Antibody Fv substitutions at a charged surface of a phage protein

The site on this target, a phage protein, posed a problem of mixed chemistry. Acidic and basic side chains lay close together across its helices, strands and loops, with aromatic and aliphatic groups among them. An antibody Fv had to complement this patchwork while making up for the water displaced from any polar group it covered.

Target sequence: MIEIDIKADLERLTGLSAYPVALPSSVLEGIVYQRISDPKMITGLAKTSLVQARFQITFQIPNDYSKALKLEKTVLSAWEGITHGYIGSYPVQAVQRGNFIQYKEEQTENRVIWRVTRDFIMTYPEDAE

Starting Fv: VH: QVQLVESGGGVVRPGRSLRLSCAASGFTISDDKMNWVRQAPGKGLEWVAYIESEVLDKYYRDSVKGRFTISRDDSKNTLYLQMNSLRTEDTAVYYCAREYTEFIEGVGYVDAIDVWGLGTTVTVSS VL: DIVMTQSPLSLSVTPGEPASISCRSSQSLTRSNGKSMLDWYLQKPGHSPQLLIYLASRRFSGVPDRFSGSGSGTEYTLKISRVEAEDVGVYYCMQDYDFPYTFGQGTKLEIK

The two are predicted to dock like this:
């Protein structure tokens, strides 16, 4: 599962814990990863297991917008432009940047939760050859 | 030669205003979070205010909310604290302090208040 | 607000002997990734504070290895393995887990 390698690489690059789909309710600071879509690539004559998946990566950081931006930039710089490389140990053909969205949640007078979200478009063999 | 030097302290009557300045050298404050911390005579350290480096958020201790305003002028590499409606309990040495974000291999991103200014004295008395 | 409680508030130590200062918080300072948001500062007489330890246990650059920090959750300790004359001053713990940032009351270390 590429999600195992996505989790590990996010944690290695940032030093934050990464979780699928949503943070646990007790966790204020962390990373969320989620596969949004993974259509198979149509390659004409060749039979491949390639999918072009969209992964949504959210950096949730209390009170520190600049830290959320730095974390996103760190992952973006490491992943965007990968061509015939790896996410962790998982082989990927390409990684491209996608959409960028930000949210501010005011929880209390002294606590704001920043969520900075970057989509990545990853092309990889679904059943890894 | 990272250094912070505060100025603008003085003796004022209650209800008056002062503006503290903190000049930075050896680094660019636009990259860092900045804090004001104060110390009343014979007392411990007390955090006062924080400003985020992307100009979005400011946080204050409750006792100064509505009276004090932290700000920064990145073109002058200077931090400010506007202090209005001063009270005798605001009497203290005021320090500016840099909160630096650092990546540490094996740990990740960390924040620490690593550089303190020399302090400037504010005395509020009738 | 997170209340930080130091003990002892005053400490008199013979040069070369160890010293230990404790800091207790009113709630856990440890985030889900295991990082404890607790720092230690020394304020020498007539000087501004200086950082000694961050993340509960990591020494800041240039701090002698006789200083060590430990702890997690609500209990933290600063140890000085062999106290020297230059270690005189007031030691503060501080949490940067949540706003407002808060300090302990301070521990004054003196040489006998």
């Amino acid at each position: 599962m590429i999600e195992i390698d996505i989790k590990a690489d996010l944690e290695r690059l940032t030093g934050l814990s990464a979780y699928p789909v949503a943070l646990p309710s007790s966790v204020l600071e962390g990373i969320v990863y989620q596969r949004i879509s993974d259509p198979k690539m149509i390659t004409g004559l060749a039979k491949t297991s390639l999918v072009q998946a969209r992964f949504q990566i959210t950096f949730q950081i209390p009170n520190d917008y600049s830290k959320a931006l730095k974390l996103e930039k760190t992952v973006l710089s490491a992943w965007e432009g990968i061509t015939h490389g790896y996410i962790g140990s998982y082989p990927v053909q390409a990684v491209q940047r996608g959409n960028f969205i930000q949210y501010k949640e005011e929880q209390t007078e002294n606590r704001v939760i920043w969520r900075v979200t970057r989509d990545f478009i990853m092309t990889y063999p679904e059943d890894a050859e | 030669q990272v250094q912070l030097v505060e100025s603008g302290g003085g003796v004022v009557r209650p209800g008056r205003s002062l503006r503290l300045s903190c000049a930075a050298s050896g680094f660019t404050i636009s990259d860092d979070k900045m804090n004001w911390v104060r110390q009343a005579p014979g007392k411990g350290l007390e955090w006062v205010a924080y400003i985020e480096s992307e100009v979005l958020d400011k946080y204050y201790r409750d006792s100064v909310k509505g009276r004090f305003t932290i700000s920064r002028d990145d073109s002058k590499n200077t931090l400010y604290l506007q202090m209005n409606s001063l009270r005798t309990e605001d009497t203290a040495v005021y320090y500016c302090a840099r909160e630096y974000t650092e990546f540490i291999e094996g740990v990740g991103y960390v924040d620490a208040i690593d550089v303190w200014g020399l302090g400037t004295t504010v005395t509020v008395s009738s | 607000d997170i209340v930080m409680t130091q003990s002892p508030l005053s400490l008199s130590v013979t040069p070369g002997e160890p010293a230990s200062i404790s800091c207790r918080s009113s709630q856990s300072l440890t985030r889900s990734n295991g990082k404890s948001m607790l720092d230690w500062y020394l304020q020498k007489p007539g000087h501004s504070p200086q950082l000694l330890i961050y993340l509960a246990s990591r020494r800041f650059s240039g701090v002698p290895d006789r200083f060590s920090g430990s702890g997690s959750g609500t209990e933290y300790t600063l140890k000085i393995s062999r106290v020297e004359a230059e270690d005189v001053g007031v030691y503060y713990c501080m949490q940067d887990y949540d706003f407002p940032y808060t300090f302990g009351q301070g521990t004054k270390l003196e040489i006998k």

All structures were computed, and changes in binding were judged by how a structure prediction model scored the interface, with nothing measured in the lab. HC and LC mark the antibody's heavy and light chains, and numbering is sequential along each chain.

In the starting model, HC Lys33 formed a salt bridge with target Asp64, HC Asp57 with target Lys104, HC Lys65 with target Glu109, HC Asp111 with target Lys67, and LC Asp98 with target Arg111. CDR-H2 lay along target Asn63 to Ser66, while HC Tyr109 in CDR-H3 reached the helix bearing target Leu71 and Thr74. A script chose the substitutions. Each design was compared with the parent sequence, meaning the best one up to that point.

HC D57S + HC F103T ranked worse than the starting Fv. HC Asp57 in CDR-H2 had paired with target Lys104, whereas HC Phe103 in CDR-H3 had only grazed target Leu13. The new complex could not be modelled with confidence. Serine lacks the charge needed for the salt bridge, a plausible cost, although losing the aromatic ring may also have mattered.

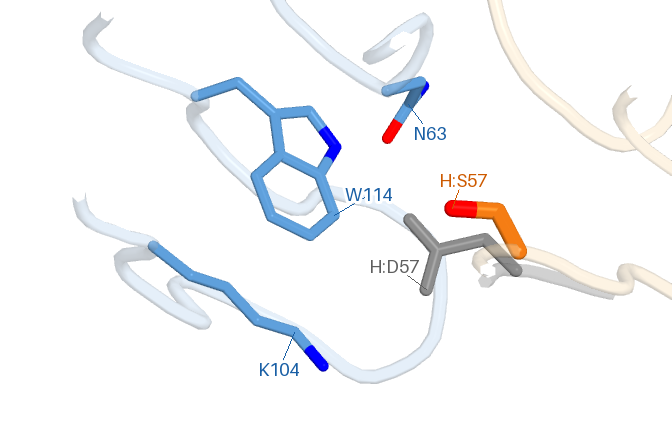
HC D57S is shown near target Asn63, Lys104 and Trp114, with the old side chain in gray, the new one in orange and target residues in blue. Only one of the repeated predictions is pictured each time, with dashes for its possible hydrogen bonds; only those that persist from model to model count as bonds in the text.

HC L56G + LC S32T was inferior by the score. HC Leu56 in CDR-H2 had made no consistent contact, and LC Ser32 in CDR-L1 had rested against target Val27. No reliable binding arrangement emerged for this design. Glycine may have loosened CDR-H2, or threonine's extra methyl group may have fitted poorly, but the two effects could not be separated.

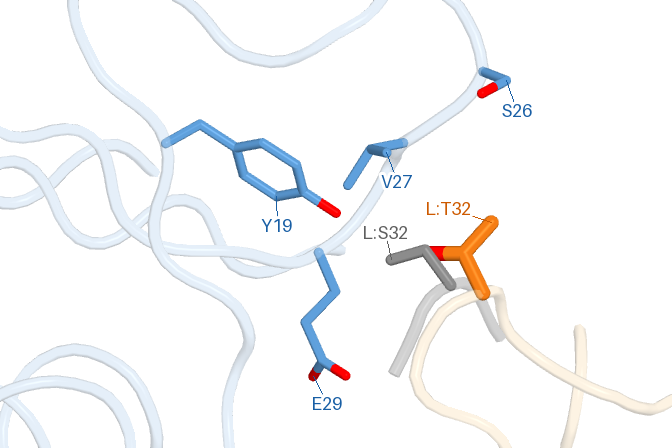
LC S32T is shown with target Tyr19, Ser26, Val27 and Glu29.

The design with HC K33E + LC R31G was expected to be a weaker binder than the parent sequence. HC Lys33 in CDR-H1 had lain against target Asp64 and paired with its charge, while LC Arg31 in CDR-L1 had brushed target Leu28, Glu29 and Pro62. The model could not place the altered Fv confidently. Putting a carboxylate where a lysine had faced an aspartate was the likeliest problem, though the glycine could have contributed.

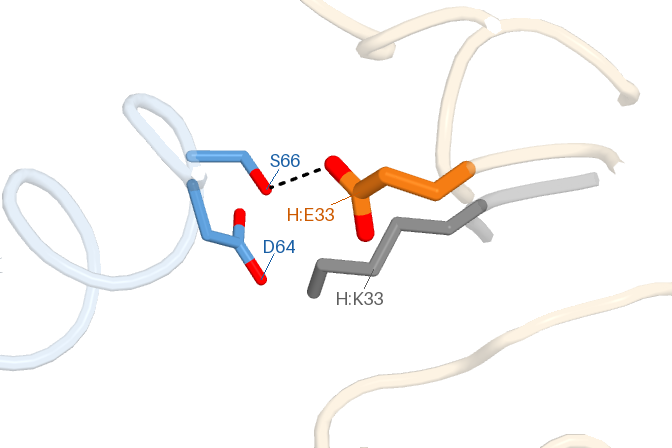
HC K33E is shown beside target Asp64 and Ser66.

With HC Y50F + LC D98Y, the Fv ranked worse. HC Tyr50 in CDR-H2 had made marginal contact with target Asn63, and LC Asp98 in CDR-L3 had formed the salt bridge to target Arg111. The new pose was too uncertain to interpret. One substitution removed a hydroxyl and the other replaced a small acid with a bulky ring, and either could have been responsible.

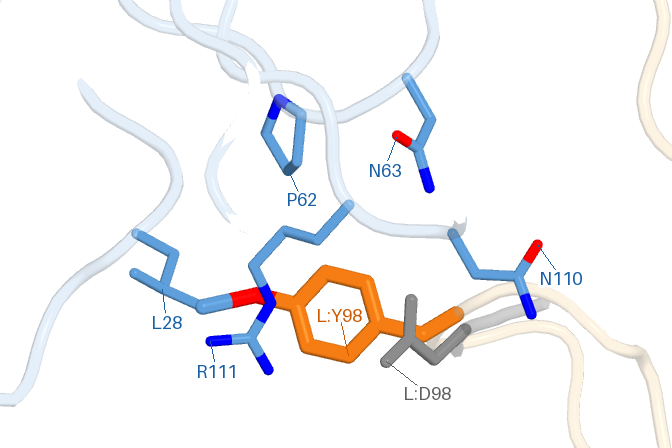
LC D98Y is shown among target Leu28, Pro62, Asn63, Asn110 and Arg111.

LC N33E left the ranking about unchanged and was not kept. LC Asn33 in CDR-L1 had hydrogen-bonded to the backbone of target Gly15. The glutamate instead sat near the like charge of target Glu29, and HC Lys33 lost its packing against target Asp64. These changes looked unfavorable, so the contacts did not explain the level result.

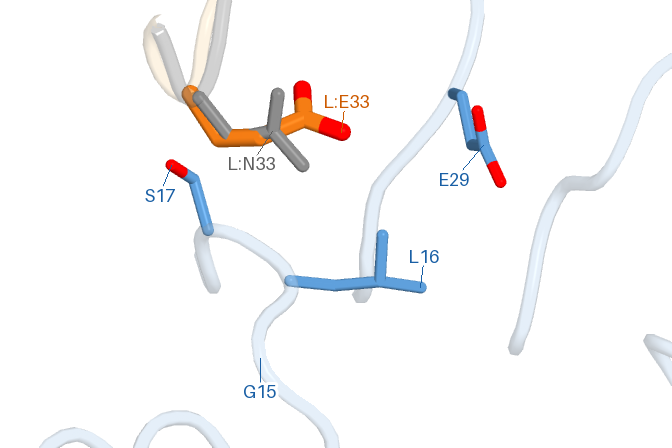
LC N33E is shown with target Gly15, Leu16, Ser17 and Glu29.

LC K35L gave a design predicted to bind more weakly. LC Lys35 in CDR-L1 had only just reached target Gly15, and the leucine version had no dependable modelled pose. So slight a contact offered little explanation, although the lysine's charge may have suited that part of the loop.

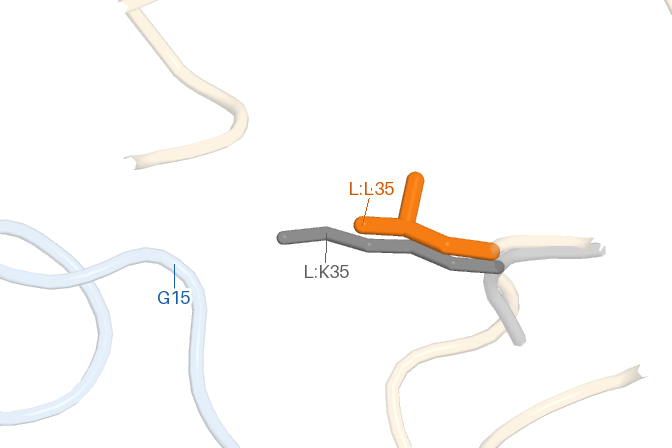
LC K35L is shown next to target Gly15.

HC D57T was inferior to the parent sequence by the score. Threonine could not reproduce the aspartate's salt bridge with target Lys104, and the Fv was not placed with confidence. This substitution stood alone and agreed with the earlier serine design, suggesting that a small hydroxyl side chain was a poor replacement for the negative charge.

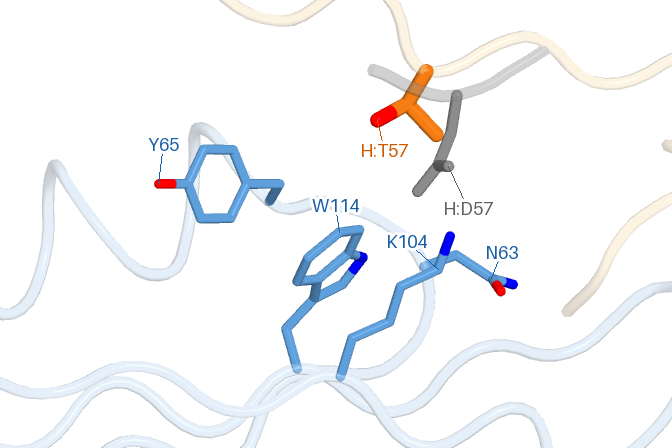
HC D57T is shown with target Asn63, Tyr65, Lys104 and Trp114.

HC Y50N ranked better, and this design became the parent sequence. The tyrosine had scarcely met target Asn63, and the asparagine made no persistent target contact. Nearby, HC Ser53 lost its hydrogen bond to target Ser66. The contacts therefore did not account for the gain. A smaller residue may have let neighboring side chains settle more easily than either aromatic ring allowed.

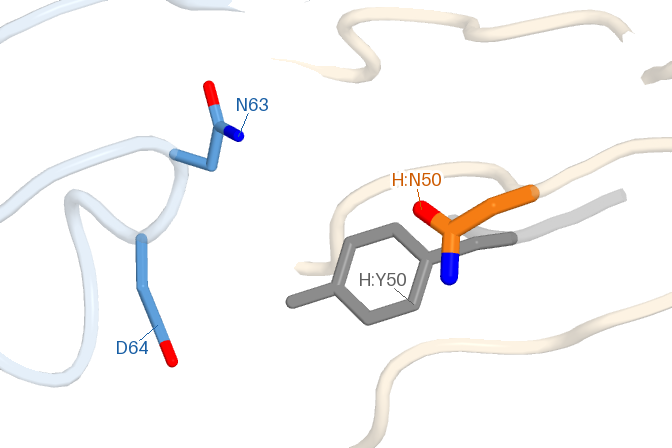
HC Y50N is shown near target Asn63 and Asp64.

HC T101D + LC T30V + LC S32T was expected to give a weaker binder. HC Thr101 in CDR-H3 had lightly touched target Asp64 and Lys70, LC Thr30 in CDR-L1 had lacked a regular partner, and LC Ser32 had lain against target Val27. The resulting complex was too uncertain to describe. The added acid may have repelled target Asp64, but either LC substitution could also have contributed.

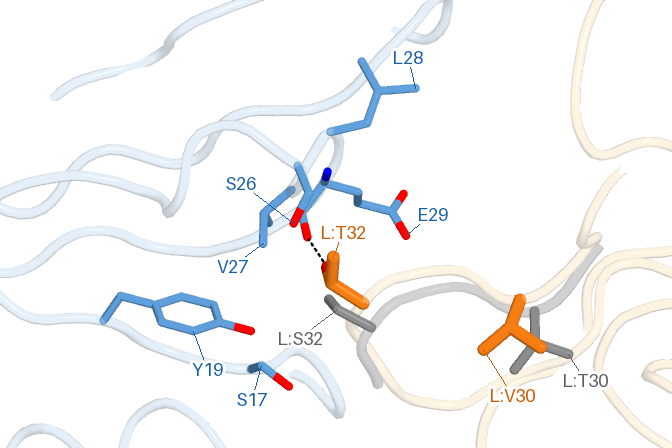
LC S32T + LC T30V is shown with target Ser17, Tyr19 and Ser26 to Glu29.

The design with HC E54I + HC V55A + HC Y109F was superior by the score, and all three substitutions were carried forward. In CDR-H2, HC Ile54 lay against target Tyr65 and Ser66 as the glutamate had, and HC Ala55 kept the valine's contacts with target Tyr65 and Trp114. HC Phe109 still rested on target Lys70 and Leu71, but met target Thr74 through packing where the tyrosine had made a hydrogen bond. Covering these partners without burying a charge may have cost less, and alanine may have fitted better against the aromatic rings, but no single substitution could be credited.

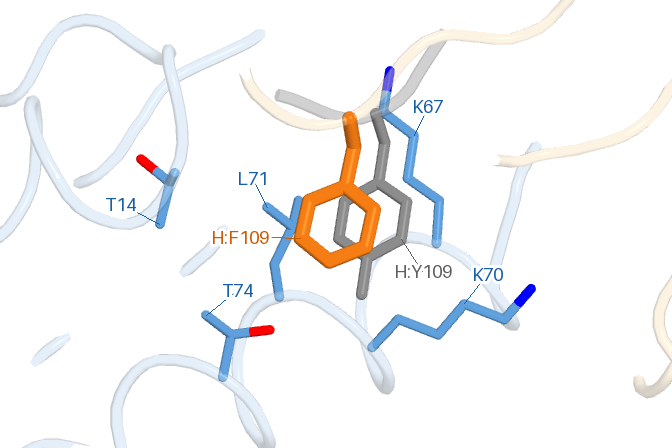
HC Y109F is shown with target Thr14, Lys67, Lys70, Leu71 and Thr74.

HC E52Q + HC V107L ranked about level with the parent sequence, which was retained. HC Glu52 in CDR-H2 had hydrogen-bonded to the backbone of target Tyr65 while sitting near the like charge of target Asp64, whereas glutamine lay against target Asn63. In CDR-H3, leucine lost the valine's faint contact with target Gly15. Elsewhere, HC Lys65 gained a hydrogen bond to target Asn110, and HC Phe109 lost its packing with target Thr74. Relief of repulsion may have offset the lost backbone bond.

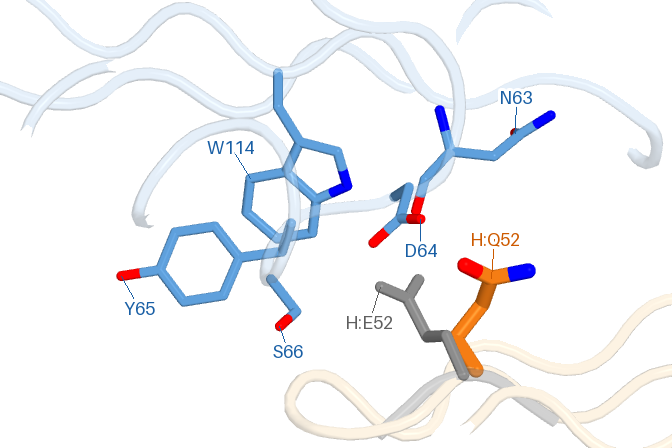
HC E52Q is shown with target Asn63 to Ser66 and Trp114.

With HC T101K + LC S32K + LC K35S, the design ranked worse. HC Lys101 gained a salt bridge to target Asp64 and lay against target Lys70, but HC Asp111 lost its salt bridge to target Lys67, and HC Phe109 exchanged target Thr74 for Lys67. LC Lys32 made only glancing contacts, like the serine before it, while LC Ser35 lost the lysine's hydrogen bond to the backbone of target Gly15. The new charge pair apparently did not repay these losses.

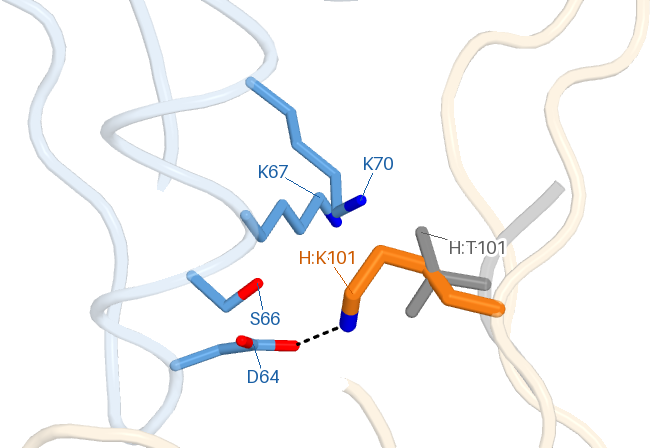
HC T101K is shown with target Asp64, Ser66, Lys67 and Lys70.

HC K33R + LC D98Q was expected to give a stronger binder, and both substitutions entered the parent sequence. HC Arg33 kept the salt bridge to target Asp64 and added a hydrogen bond to the backbone of target Asn63. LC Gln98 gave up the salt bridge to target Arg111 and only brushed it. HC Glu52 gained packing with target Asp64 and a bond to the backbone of target Ser66, HC Phe103 reached target Thr14, and HC Phe109 lost target Thr74. Arginine's several hydrogen-bond donors plausibly suited this loop, although its effect was not isolated.

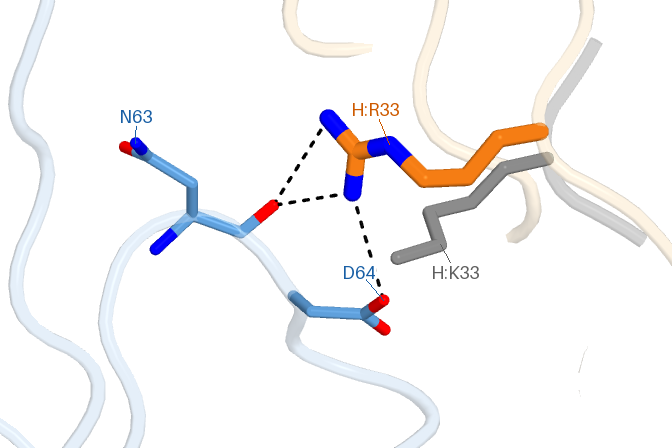
HC K33R is shown beside target Asn63 and Asp64.

HC A55V + HC F109Y + LC S32T ranked far worse. HC Val55 met the same aromatic rings as alanine. HC Tyr109 left target Lys67 but hydrogen-bonded to target Thr74 and the backbone of target Lys70, and LC Thr32 bonded to target Tyr19, which serine had only grazed. Meanwhile, HC Arg33 and HC Glu52 lost their bonds to the backbones of target Asn63 and Tyr65, respectively. Three slightly larger side chains may have shifted the Fv against that stretch of backbone.

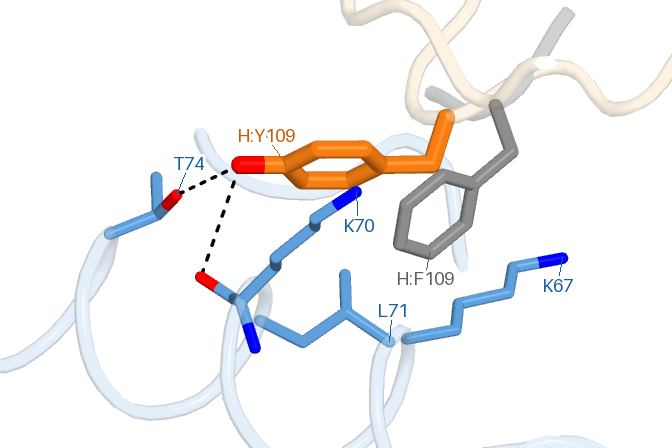
HC F109Y is shown with target Lys67, Lys70, Leu71 and Thr74.

HC R33K + HC F109Y + LC N33E scored about the same as the parent sequence and was not kept. HC Lys33 retained the salt bridge to target Asp64 without arginine's backbone bond, and LC Glu33 stayed against target Leu16 but lost the bond to target Gly15. HC Glu52 also lost its bond to target Ser66. New hydrogen bonds from HC Tyr109 to target Thr74 and from LC Gln98 to target Arg111 may have compensated. Tyrosine alone thus seemed unlikely to explain the preceding large drop.

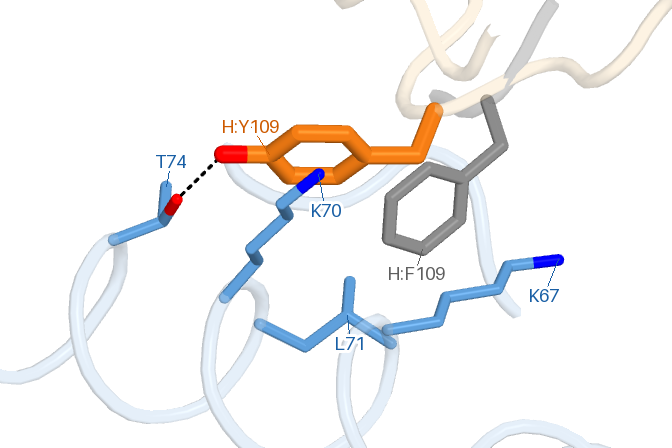
HC F109Y is shown in this design near target Lys67, Lys70, Leu71 and Thr74.

HC R33K + HC A55V was inferior by the score. Lysine again kept the salt bridge without the backbone bond, and valine still lay against target Tyr65 and Trp114. Some contacts appeared elsewhere, but HC Phe103 lost its packing with target Thr14 and Thr74, as did HC Lys65 with target Glu109. Since lysine had been tolerated in the previous design, valine's bulk was the likelier cause.

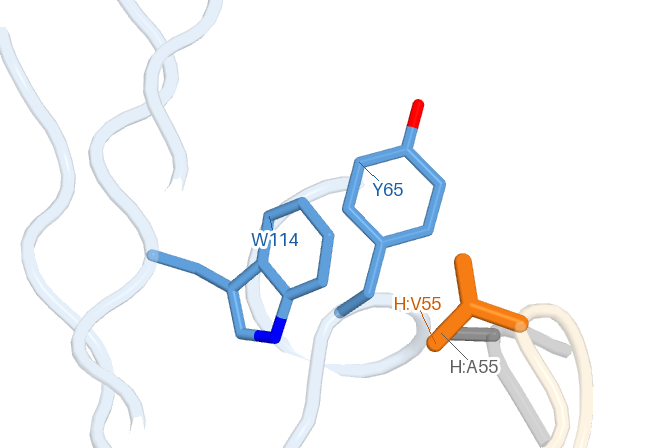
HC A55V is shown against target Tyr65 and Trp114.

The best design overall carried HC K33R + HC Y50N + HC E54I + HC V55A + HC Y109F + LC D98Q. It ranked far better than the starting Fv, and its interface was predicted with moderate confidence.

Final Fv: VH: QVQLVESGGGVVRPGRSLRLSCAASGFTISDDRMNWVRQAPGKGLEWVANIESIALDKYYRDSVKGRFTISRDDSKNTLYLQMNSLRTEDTAVYYCAREYTEFIEGVGFVDAIDVWGLGTTVTVSS VL: DIVMTQSPLSLSVTPGEPASISCRSSQSLTRSNGKSMLDWYLQKPGHSPQLLIYLASRRFSGVPDRFSGSGSGTEYTLKISRVEAEDVGVYYCMQDYQFPYTFGQGTKLEIK

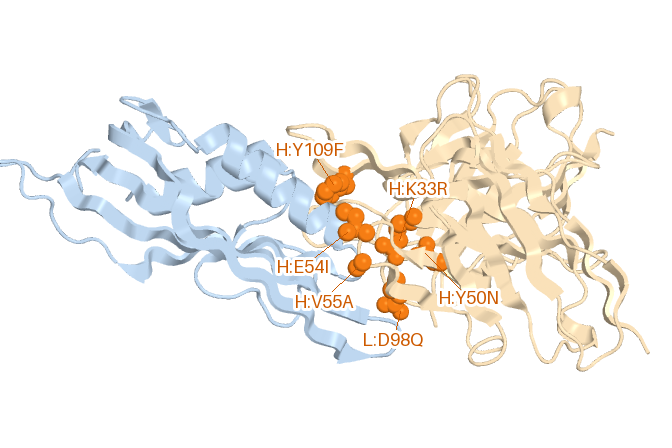
The whole final complex is shown with the target in pale blue, the Fv in pale orange and side chains that differ from the start as orange spheres.

The predictions favored an interface centered on target Asn63 to Ser66, held by a basic residue at HC 33 (arginine in the best design) and hydrogen bonds from HC Glu52, Ser53 and Tyr59. They preferred an acid at HC 57 for target Lys104 and asparagine over tyrosine at HC 50. Nonpolar HC Ile54 and small HC Ala55 appeared to suit the patch around target Tyr65, although neither was tested alone. Aromatic rings at HC 103 and 109 covered the helix around target Lys70 and Leu71, with salt bridges from HC Lys65, Glu105, Asp111 and LC Arg31 elsewhere on the site, while the one from LC 98 appeared dispensable. The predictions disfavored small neutral residues at HC 57 and replacement of LC Lys35. On the weaker evidence of combined substitutions, they also disfavored an acid at HC 33, valine at HC 55, a charge at HC 101 and side chains larger than serine at LC 32.